Side-chain replacements in a nanobody against a four helix bundle protein

The target was a four helix bundle protein from a Flavobacteriales bacterium: MPLHFDNVRKAVHAMLNDVVEQGFKHSLEFPNDSESAHKIIENANTSLTDIINFARKDNLMHNADVKQEAFRHTIKQAEKTSLKLLSEIQQMRRHQIMTKHKLKKSDLVTK

The starting binder was this nanobody, numbered sequentially along its chain: QVQLQESGGGLVQAGGSLRLSCAASGGVSFLKGMAWFRQAPGKAREFAAGISLRDGSTDYEDSVKGRFTISRDNAKNTMYLQMNSLKPEDTAVYYCAAALLGLDLIERDGDYYNYWGKGTQVTVSS

In silico complex, binder last:
């Protein structure tokens, strides 16, 4: 089934929307790490803008096969970007959980 | 979770005015866009007006353009819809919506909005 620009835009948005939802969830769970969440969400927004602008230029191509391959590459790039940012969120979460665990243990020991 | 609370709906005669409010709370610093959607009885929910929280630009559905004005008070985290010259066809439940991702244009498709209010009824009698 051929990809159309609107399908590409919607798919890219959905993938990066998953990132911002997880980033926002992180900020609620770890309020002291809200700065990290803002950075991730800003990166997702910047990535969305850049990816969609390239796809908009690709949409002007006259050759249907070349355009289709460009759209597939855009989807794959959005997927790669989304997975990278989600991995960064998981890394932030693991760090916060470990820090919280160490502080709880320290409180019990020092008293 | 962002929470959205609409107010200001009611019954008004044709030609009258109402001002809707949408108060946002719970992580509002992450929001990139907000909009009003409306759903008339037996119809699909449709875009009425939107505002970018990035640059303050606005967009309106053609049937409300010139009659409705969307605005935002950033200090109060509240979005407004001033509705003038109301017509019976403006009768609908009006929903506030907010998005975490912003594009360079205001999105009219509701699928792009992460959070929704419960809605407020506007009824315009002839």
């Amino acid at each position: 089934m051929p990809l159309h620009f609107d399908n590409v835009r919607k798919a890219v948005h959905a993938m990066l929307n998953d990132v911002v939802e997880q980033g926002f969830k992180h900020s609620l769970e770890f309020p002291n790490d809200s700065e990290s969440a803002h950075k991730i969400i800003e990166n997702a927004n910047t990535s969305l803008t850049d990816i969609i602008n390239f796809a908009r230029k690709d949409n002007l191509m006259h050759n249907a096969d070349v355009k289709q391959e460009a759209f597939r590459h855009t989807i794959k790039q959005a997927e790669k970007t989304s997975l990278k940012l989600l991995s960064e969120i998981q890394q932030m979460r693991r760090h916060q959980i470990m820090t919280k665990h160490k502080l709880k243990k320290s409180d019990l020991v020092t008293k | 979770q962002v929470q959205l609370q609409e107010s200001g709906g009611g019954l008004v005669q044709a030609g009258g005015s109402l001002r809707l409010s949408c108060a946002a709370s719970g992580g509002v610093s992450f929001l990139k866009g907000m909009a009003w959607f409306r759903q008339a009885p037996g119809k699909a929910r449709e875009f009425a007006a939107g505002i970018s929280l990035r640059d303050g630009s606005t967009d309106y559905e053609d049937s409300v353009k010139g009659r409705f004005t969307i605005s935002r008070d950033n200090a109060k985290n509240t979005m407004y819809l001033q509705m003038n010259s109301l017509k019976p066809e403006d009768t609908a439940v009006y929903y506030c919506a907010a998005a975490l991702l912003g594009l360079d244009l205001i999105e009219r498709d509701g699928d792009y909005y992460n959070y929704w209010g419960k809605g407020t009824q506007v009824t315009v009698s002839s």

All structures and binding effects here were inferred by computation rather than observed.

Step 1. The variant with binder replacements S29A, F30M, L101R and N114T was predicted to bind far worse than the start. Binder L101 had nestled among target residues including L16, V20, A44 and L48, a greasy patch that would probably resist a charged arginine. The variant could not be placed reliably, so that remained an inference, and the start stayed the working design.

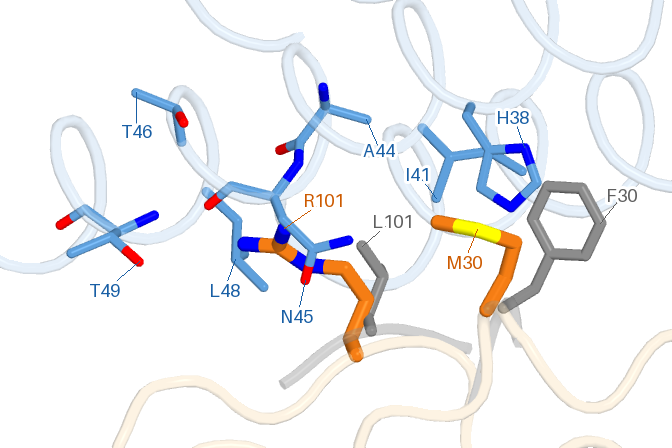
L101R and F30M are overlaid on the earlier pose near target H38, I41 and L48, with old side chains gray, new ones orange and target residues blue. Dashes in these pictures mark polar contacts in a single prediction; some don't hold up in repeat predictions, and the text doesn't count them.

Step 2. With F30Y, L101D and Y112H, the binder's predicted hold loosened sharply, and the set was dropped. Binder F30 had rested against target F24, S27, A37, H38 and I41. No dependable pose emerged, but adding a hydroxyl there and a charge at binder 101 may have made both side chains costlier to bury.

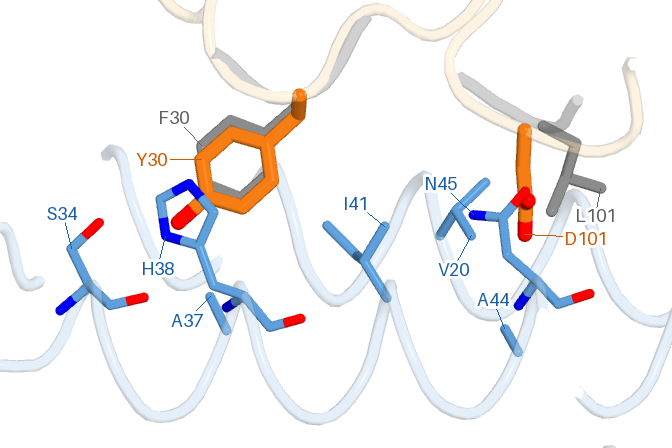
L101D and F30Y are overlaid on the earlier pose near target V20, A37, H38 and I41.

Step 3. When F30E, D104V and N114R were introduced, modelled binding declined steeply, so none was kept. The new contacts were uncertain. Glutamate plausibly suited the ring's largely nonpolar site poorly, and valine could not reproduce the salt bridge from binder D104 to target R56.

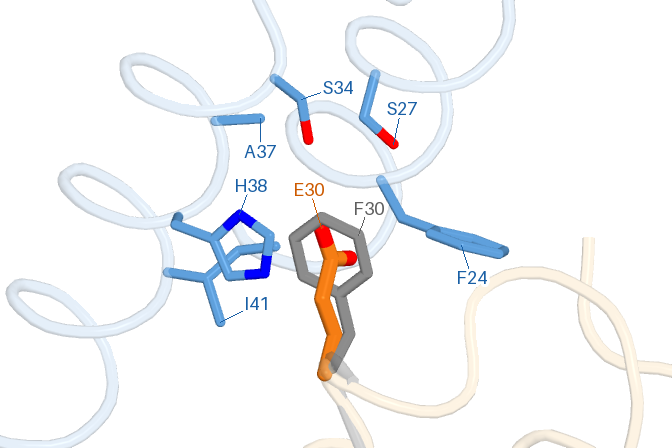
F30E is overlaid on the earlier pose beside target F24, A37, H38 and I41.

Step 4. Predicted affinity improved after V28T, S52N and N114S, and this became the working design. Binder N114, in CDR3, had hydrogen-bonded to target N17 and E21, whereas the shorter serine reached only E21. Binder positions 28 and 52 made no lasting contact before or after, so the contacts did not explain the gain.

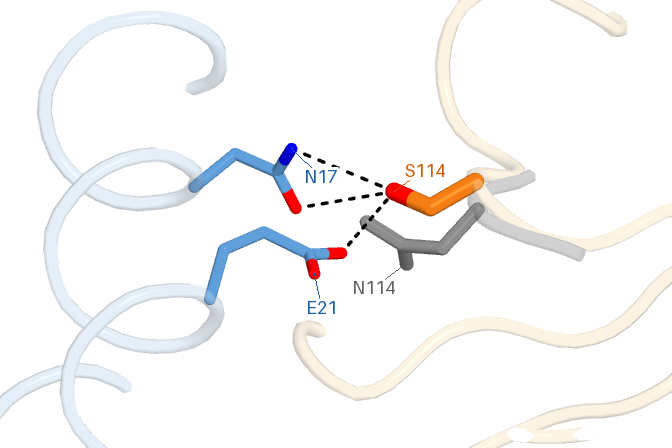
N114S is shown with target N17 and E21.

Step 5. A99I and S114N were tried, and computed binding dropped, so both were set aside. Asparagine regained the bond to target N17, and binder I99 made no stable contact. Elsewhere, binder L101 gained a backbone hydrogen bond to target H13, but binder K32 left target N45 and binder L100 left target E21 and F24. The lost packing may have outweighed the new bonds.

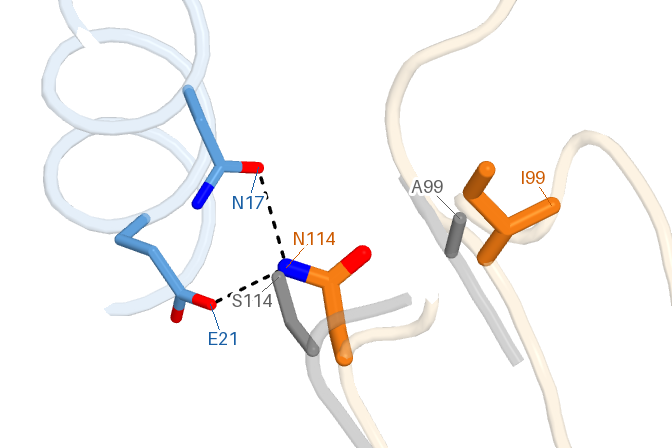
S114N and A99I are shown with target N17 and E21.

Step 6. L105D, I106P, E107D and S114N on the binder sent predicted binding up, and all were carried forward. The shorter acid at binder 107 kept its salt bridge to target R9. Binder N114 again bonded to target N17 and E21, while binder Y115 lost a hydrogen bond to that glutamate. Binder D105 and P106 had no persistent target contact; they may have helped shape the loop, but no replacement could be credited alone.

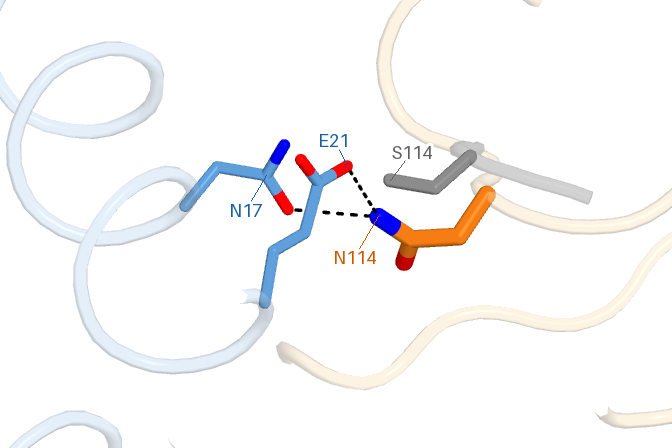
S114N is shown beside target N17 and E21.

Step 7. The F30M, L101F and Y115F variant was predicted to bind worse and was discarded. Each new side chain was hydrophobic and touched the same target residues as its predecessor. However, binder K32 came off target N45, and binder D104 lost its salt bridge to target R56. Keeping the same neighbours apparently did not guarantee the same fit.

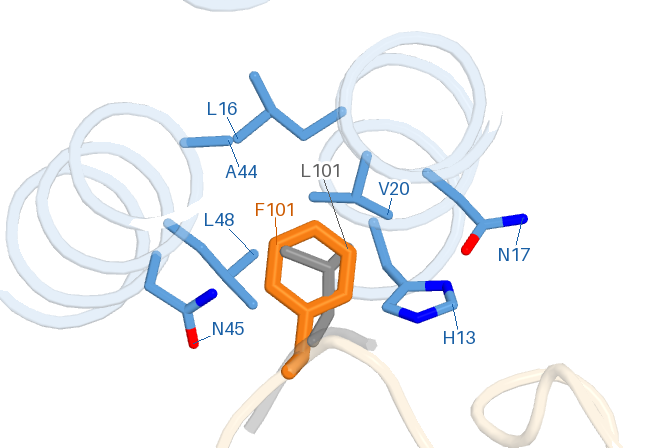
L101F is shown among target H13, L16, V20, A44 and L48.

Step 8. With R54N and Y115T, the modelled grip weakened greatly, and the working design stood. Binder R54, in CDR2, had paired with target E42 and leaned on target N45, while binder Y115 had lain against target F24. Neither shorter side chain held a contact. Binder Y112 gained a hydrogen bond to target R9, seemingly too little to compensate.

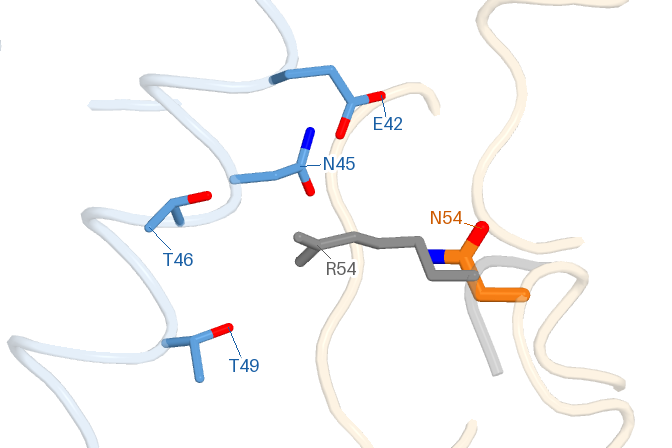
R54N is shown with target E42, N45, T46 and T49.

Step 9. When F30S and D107Y were introduced, predicted binding fell heavily, and neither was retained. Serine at binder 30 still touched target F24 but no longer reached target S27, A37, H38 or I41, probably leaving the ring's space unfilled. Tyrosine at binder 107 gave up the salt bridge to target R9. The links from binder S29 to target H38 and from binder R54 to target E42 also disappeared.

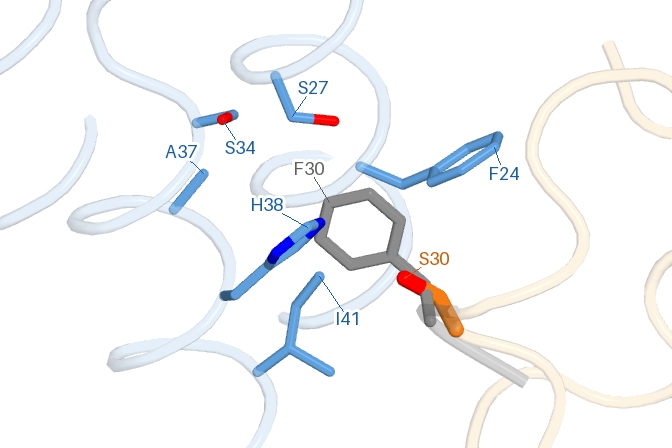
F30S is shown with target F24, S27, A37, H38 and I41.

Step 10. Expected affinity after S29N, F30S, L101N and N114S was much reduced, and the variant was abandoned. It had no trustworthy pose. Binder F30 and L101 had both packed broadly against the target's helices, and small polar side chains would presumably bury much less nonpolar surface.

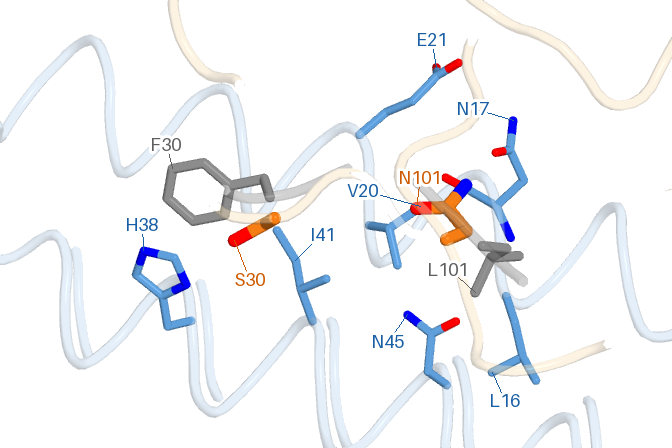
L101N and F30S are overlaid on the earlier pose near target L16, V20, H38 and I41.

Step 11. K32Y, L101V, G102P and D104V were tried; computed binding dropped a long way, and none was adopted. The smaller valine at binder 101 lost target L16, A44 and N45. Binder P102 touched target N45 and L48 but lost glycine's backbone hydrogen bond to N45, perhaps because proline has no amide hydrogen. Binder Y32 traded a salt bridge with target E42 for a hydrogen bond, and binder V104 traded one with target R56 for packing against target T49 and I52. New salt bridges from binder D105 to target R9 and R56 did not rescue the variant.

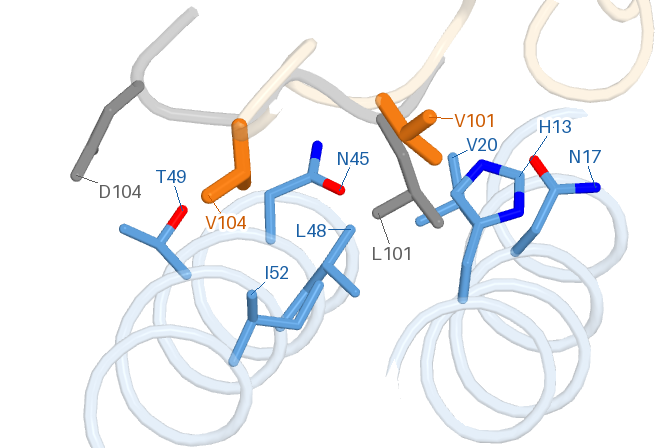
L101V and D104V are shown with target V20, N45, L48, T49 and I52.

Step 12. G27A, S29Y and Y112E on the binder put predicted binding far below the working design, which was kept. Binder A27 settled against target F24, and binder E112 formed a salt bridge with target R9. Yet binder Y29 only packed against target H38, where serine had hydrogen-bonded. Binder V2 also left target F24, and binder D104 and D107 lost their salt bridges. The new acid may simply have displaced binder D107 from the arginine.

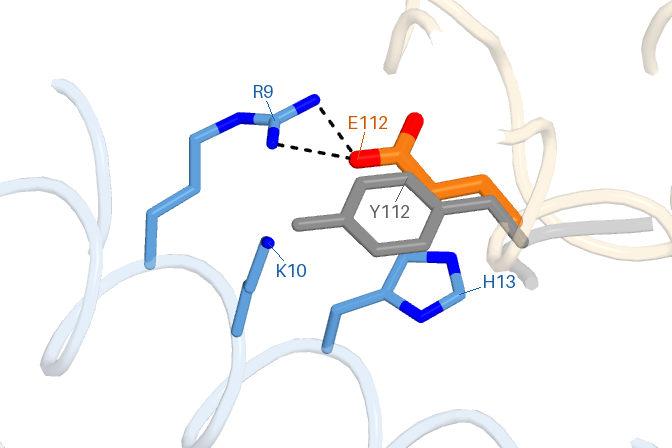
Y112E is shown with target R9, K10 and H13.

Step 13. The A99I and Y112F variant was predicted to bind better and became the working design. Binder Y112 had packed against target H13; phenylalanine also lay against target R9 and K10, whose long carbon stems may suit a ring without a hydroxyl. Binder I99 only grazed target H13, and binder L103 picked up target I52. The gain came despite binder R54 and D104 losing their salt bridges and binder L100 leaving target F24. The contacts pointed toward Y112F, though it was never tested alone.

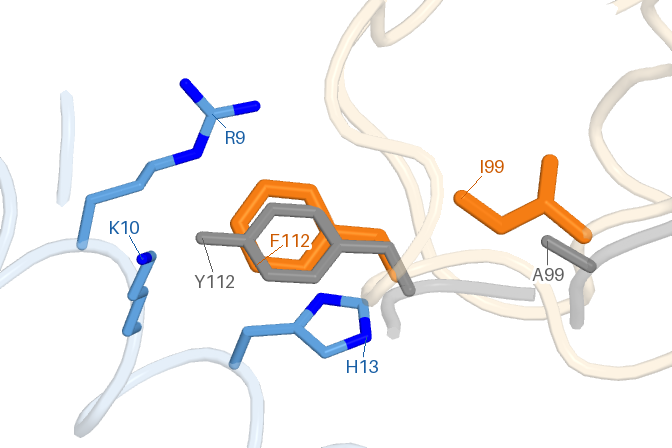
Y112F and A99I are shown with target R9, K10 and H13.

Step 14. With G27R, S29T, F30Y and N114S, the binder's predicted hold slackened drastically, and the set was rejected. No reliable placement was found. Three of the replacements fell in CDR1, where extra bulk might have disturbed the seat of binder F30 or the hydrogen bond from binder S29 to target H38.

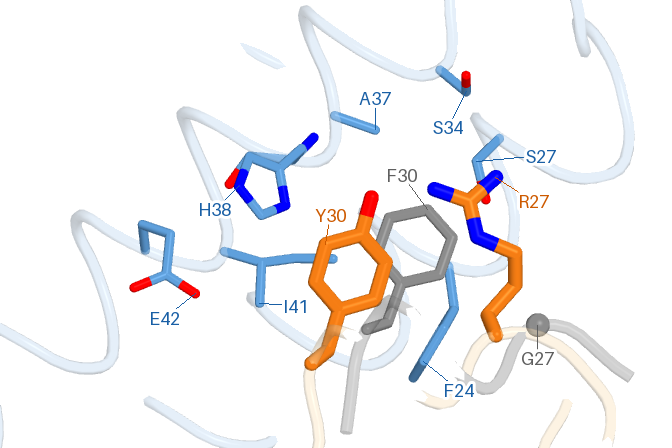
F30Y and G27R are shown near target F24, S27, H38 and I41.

Step 15. When F30L, L103P, D107I and F112L were introduced, modelled binding declined severely, so the working design stayed. Binder L103 had packed against target R9, L48 and I52, and proline could have distorted that stretch. The binder also lost two aromatic rings and its acidic partner for target R9. Without a credible pose, the cause remained open.

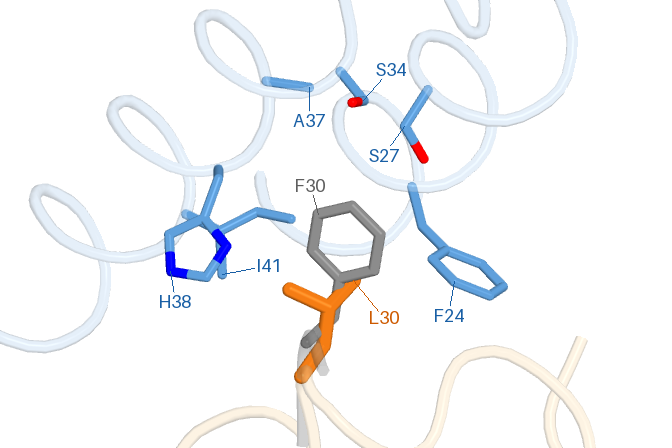
F30L is shown near target F24, A37, H38 and I41.

Step 16. Predicted affinity after L101E, G102M, L103I and D109Y was greatly reduced, and these too were dropped. The bound arrangement was uncertain. A charge in the nonpolar site of binder L101 was a likely burden, and a side chain at binder 102 may have hindered the backbone's approach to target N45. Binder D109 had only brushed target K10.

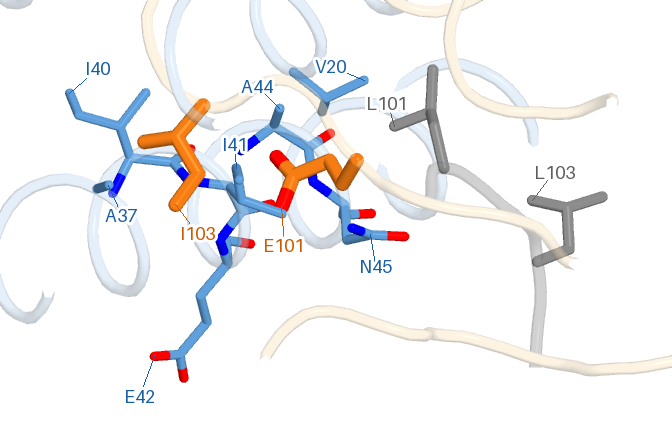
L101E and L103I are overlaid on the earlier pose near target V20, I41, A44 and N45.

Step 17. L101V, L103F, D107R and F112Y were tried, and computed binding plunged, leaving the working design unchanged. The variant could not be positioned with confidence. Arginine at binder 107 might have repelled target R9, which aspartate had attracted, and valine at binder 101 may again have underfilled its site.

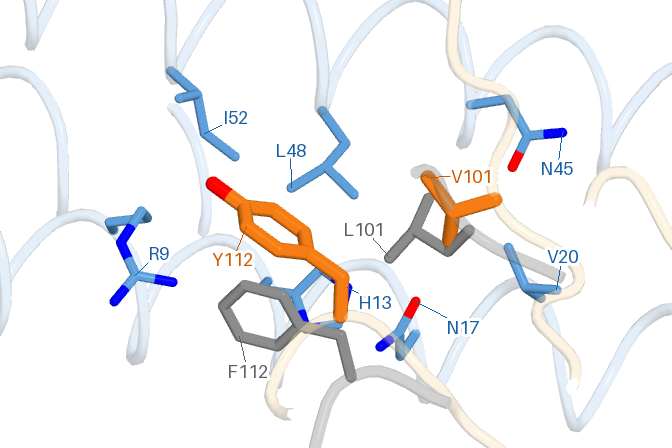
L101V and F112Y are shown near target R9, H13, V20 and L48.

The best design overall came from step 13. It carried V28T, S52N, A99I, L105D, I106P, E107D and Y112F, had a confidently modelled interface, and was predicted to bind far better than the start.

Its sequence was: QVQLQESGGGLVQAGGSLRLSCAASGGTSFLKGMAWFRQAPGKAREFAAGINLRDGSTDYEDSVKGRFTISRDNAKNTMYLQMNSLKPEDTAVYYCAAILLGLDDPDRDGDFYNYWGKGTQVTVSS

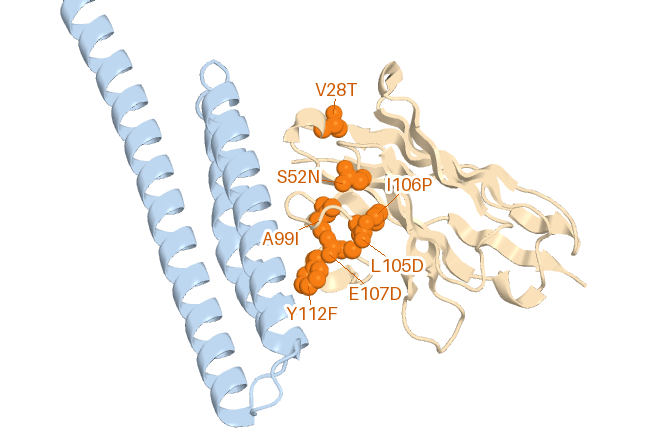
The whole final complex is shown with the target pale blue, the binder pale orange and side chains that differ from the start as orange spheres.

So what did this target want from a binder? The predictions favored a hydrophobic centre: phenylalanine at binder 30 against target F24, A37, H38 and I41, and leucine at binder 101 among target L16, V20, A44 and L48. Every variant that altered either fared worse, although always alongside other replacements. Binder L100 and L103 extended the packing, and the backbones of binder L100 and G102 hydrogen-bonded to target N45.

Around that centre, the favored design had aromatic rings at binder 112, against target R9, K10 and H13, and at binder 115, against target F24. An acid at binder 107 paired with target R9, and serine at binder 29 bonded to target H38. At binder 114, asparagine and serine both reached target E21, and each appeared in an improved design. The salt bridges from binder R54 and D104 seemed dispensable.

The predictions argued against charged, polar or smaller side chains at binder 30 and 101, against proline at binder 102 or 103, and against giving up the acid at binder 107. They also warned against trusting a new salt bridge when established contacts were lost along the way.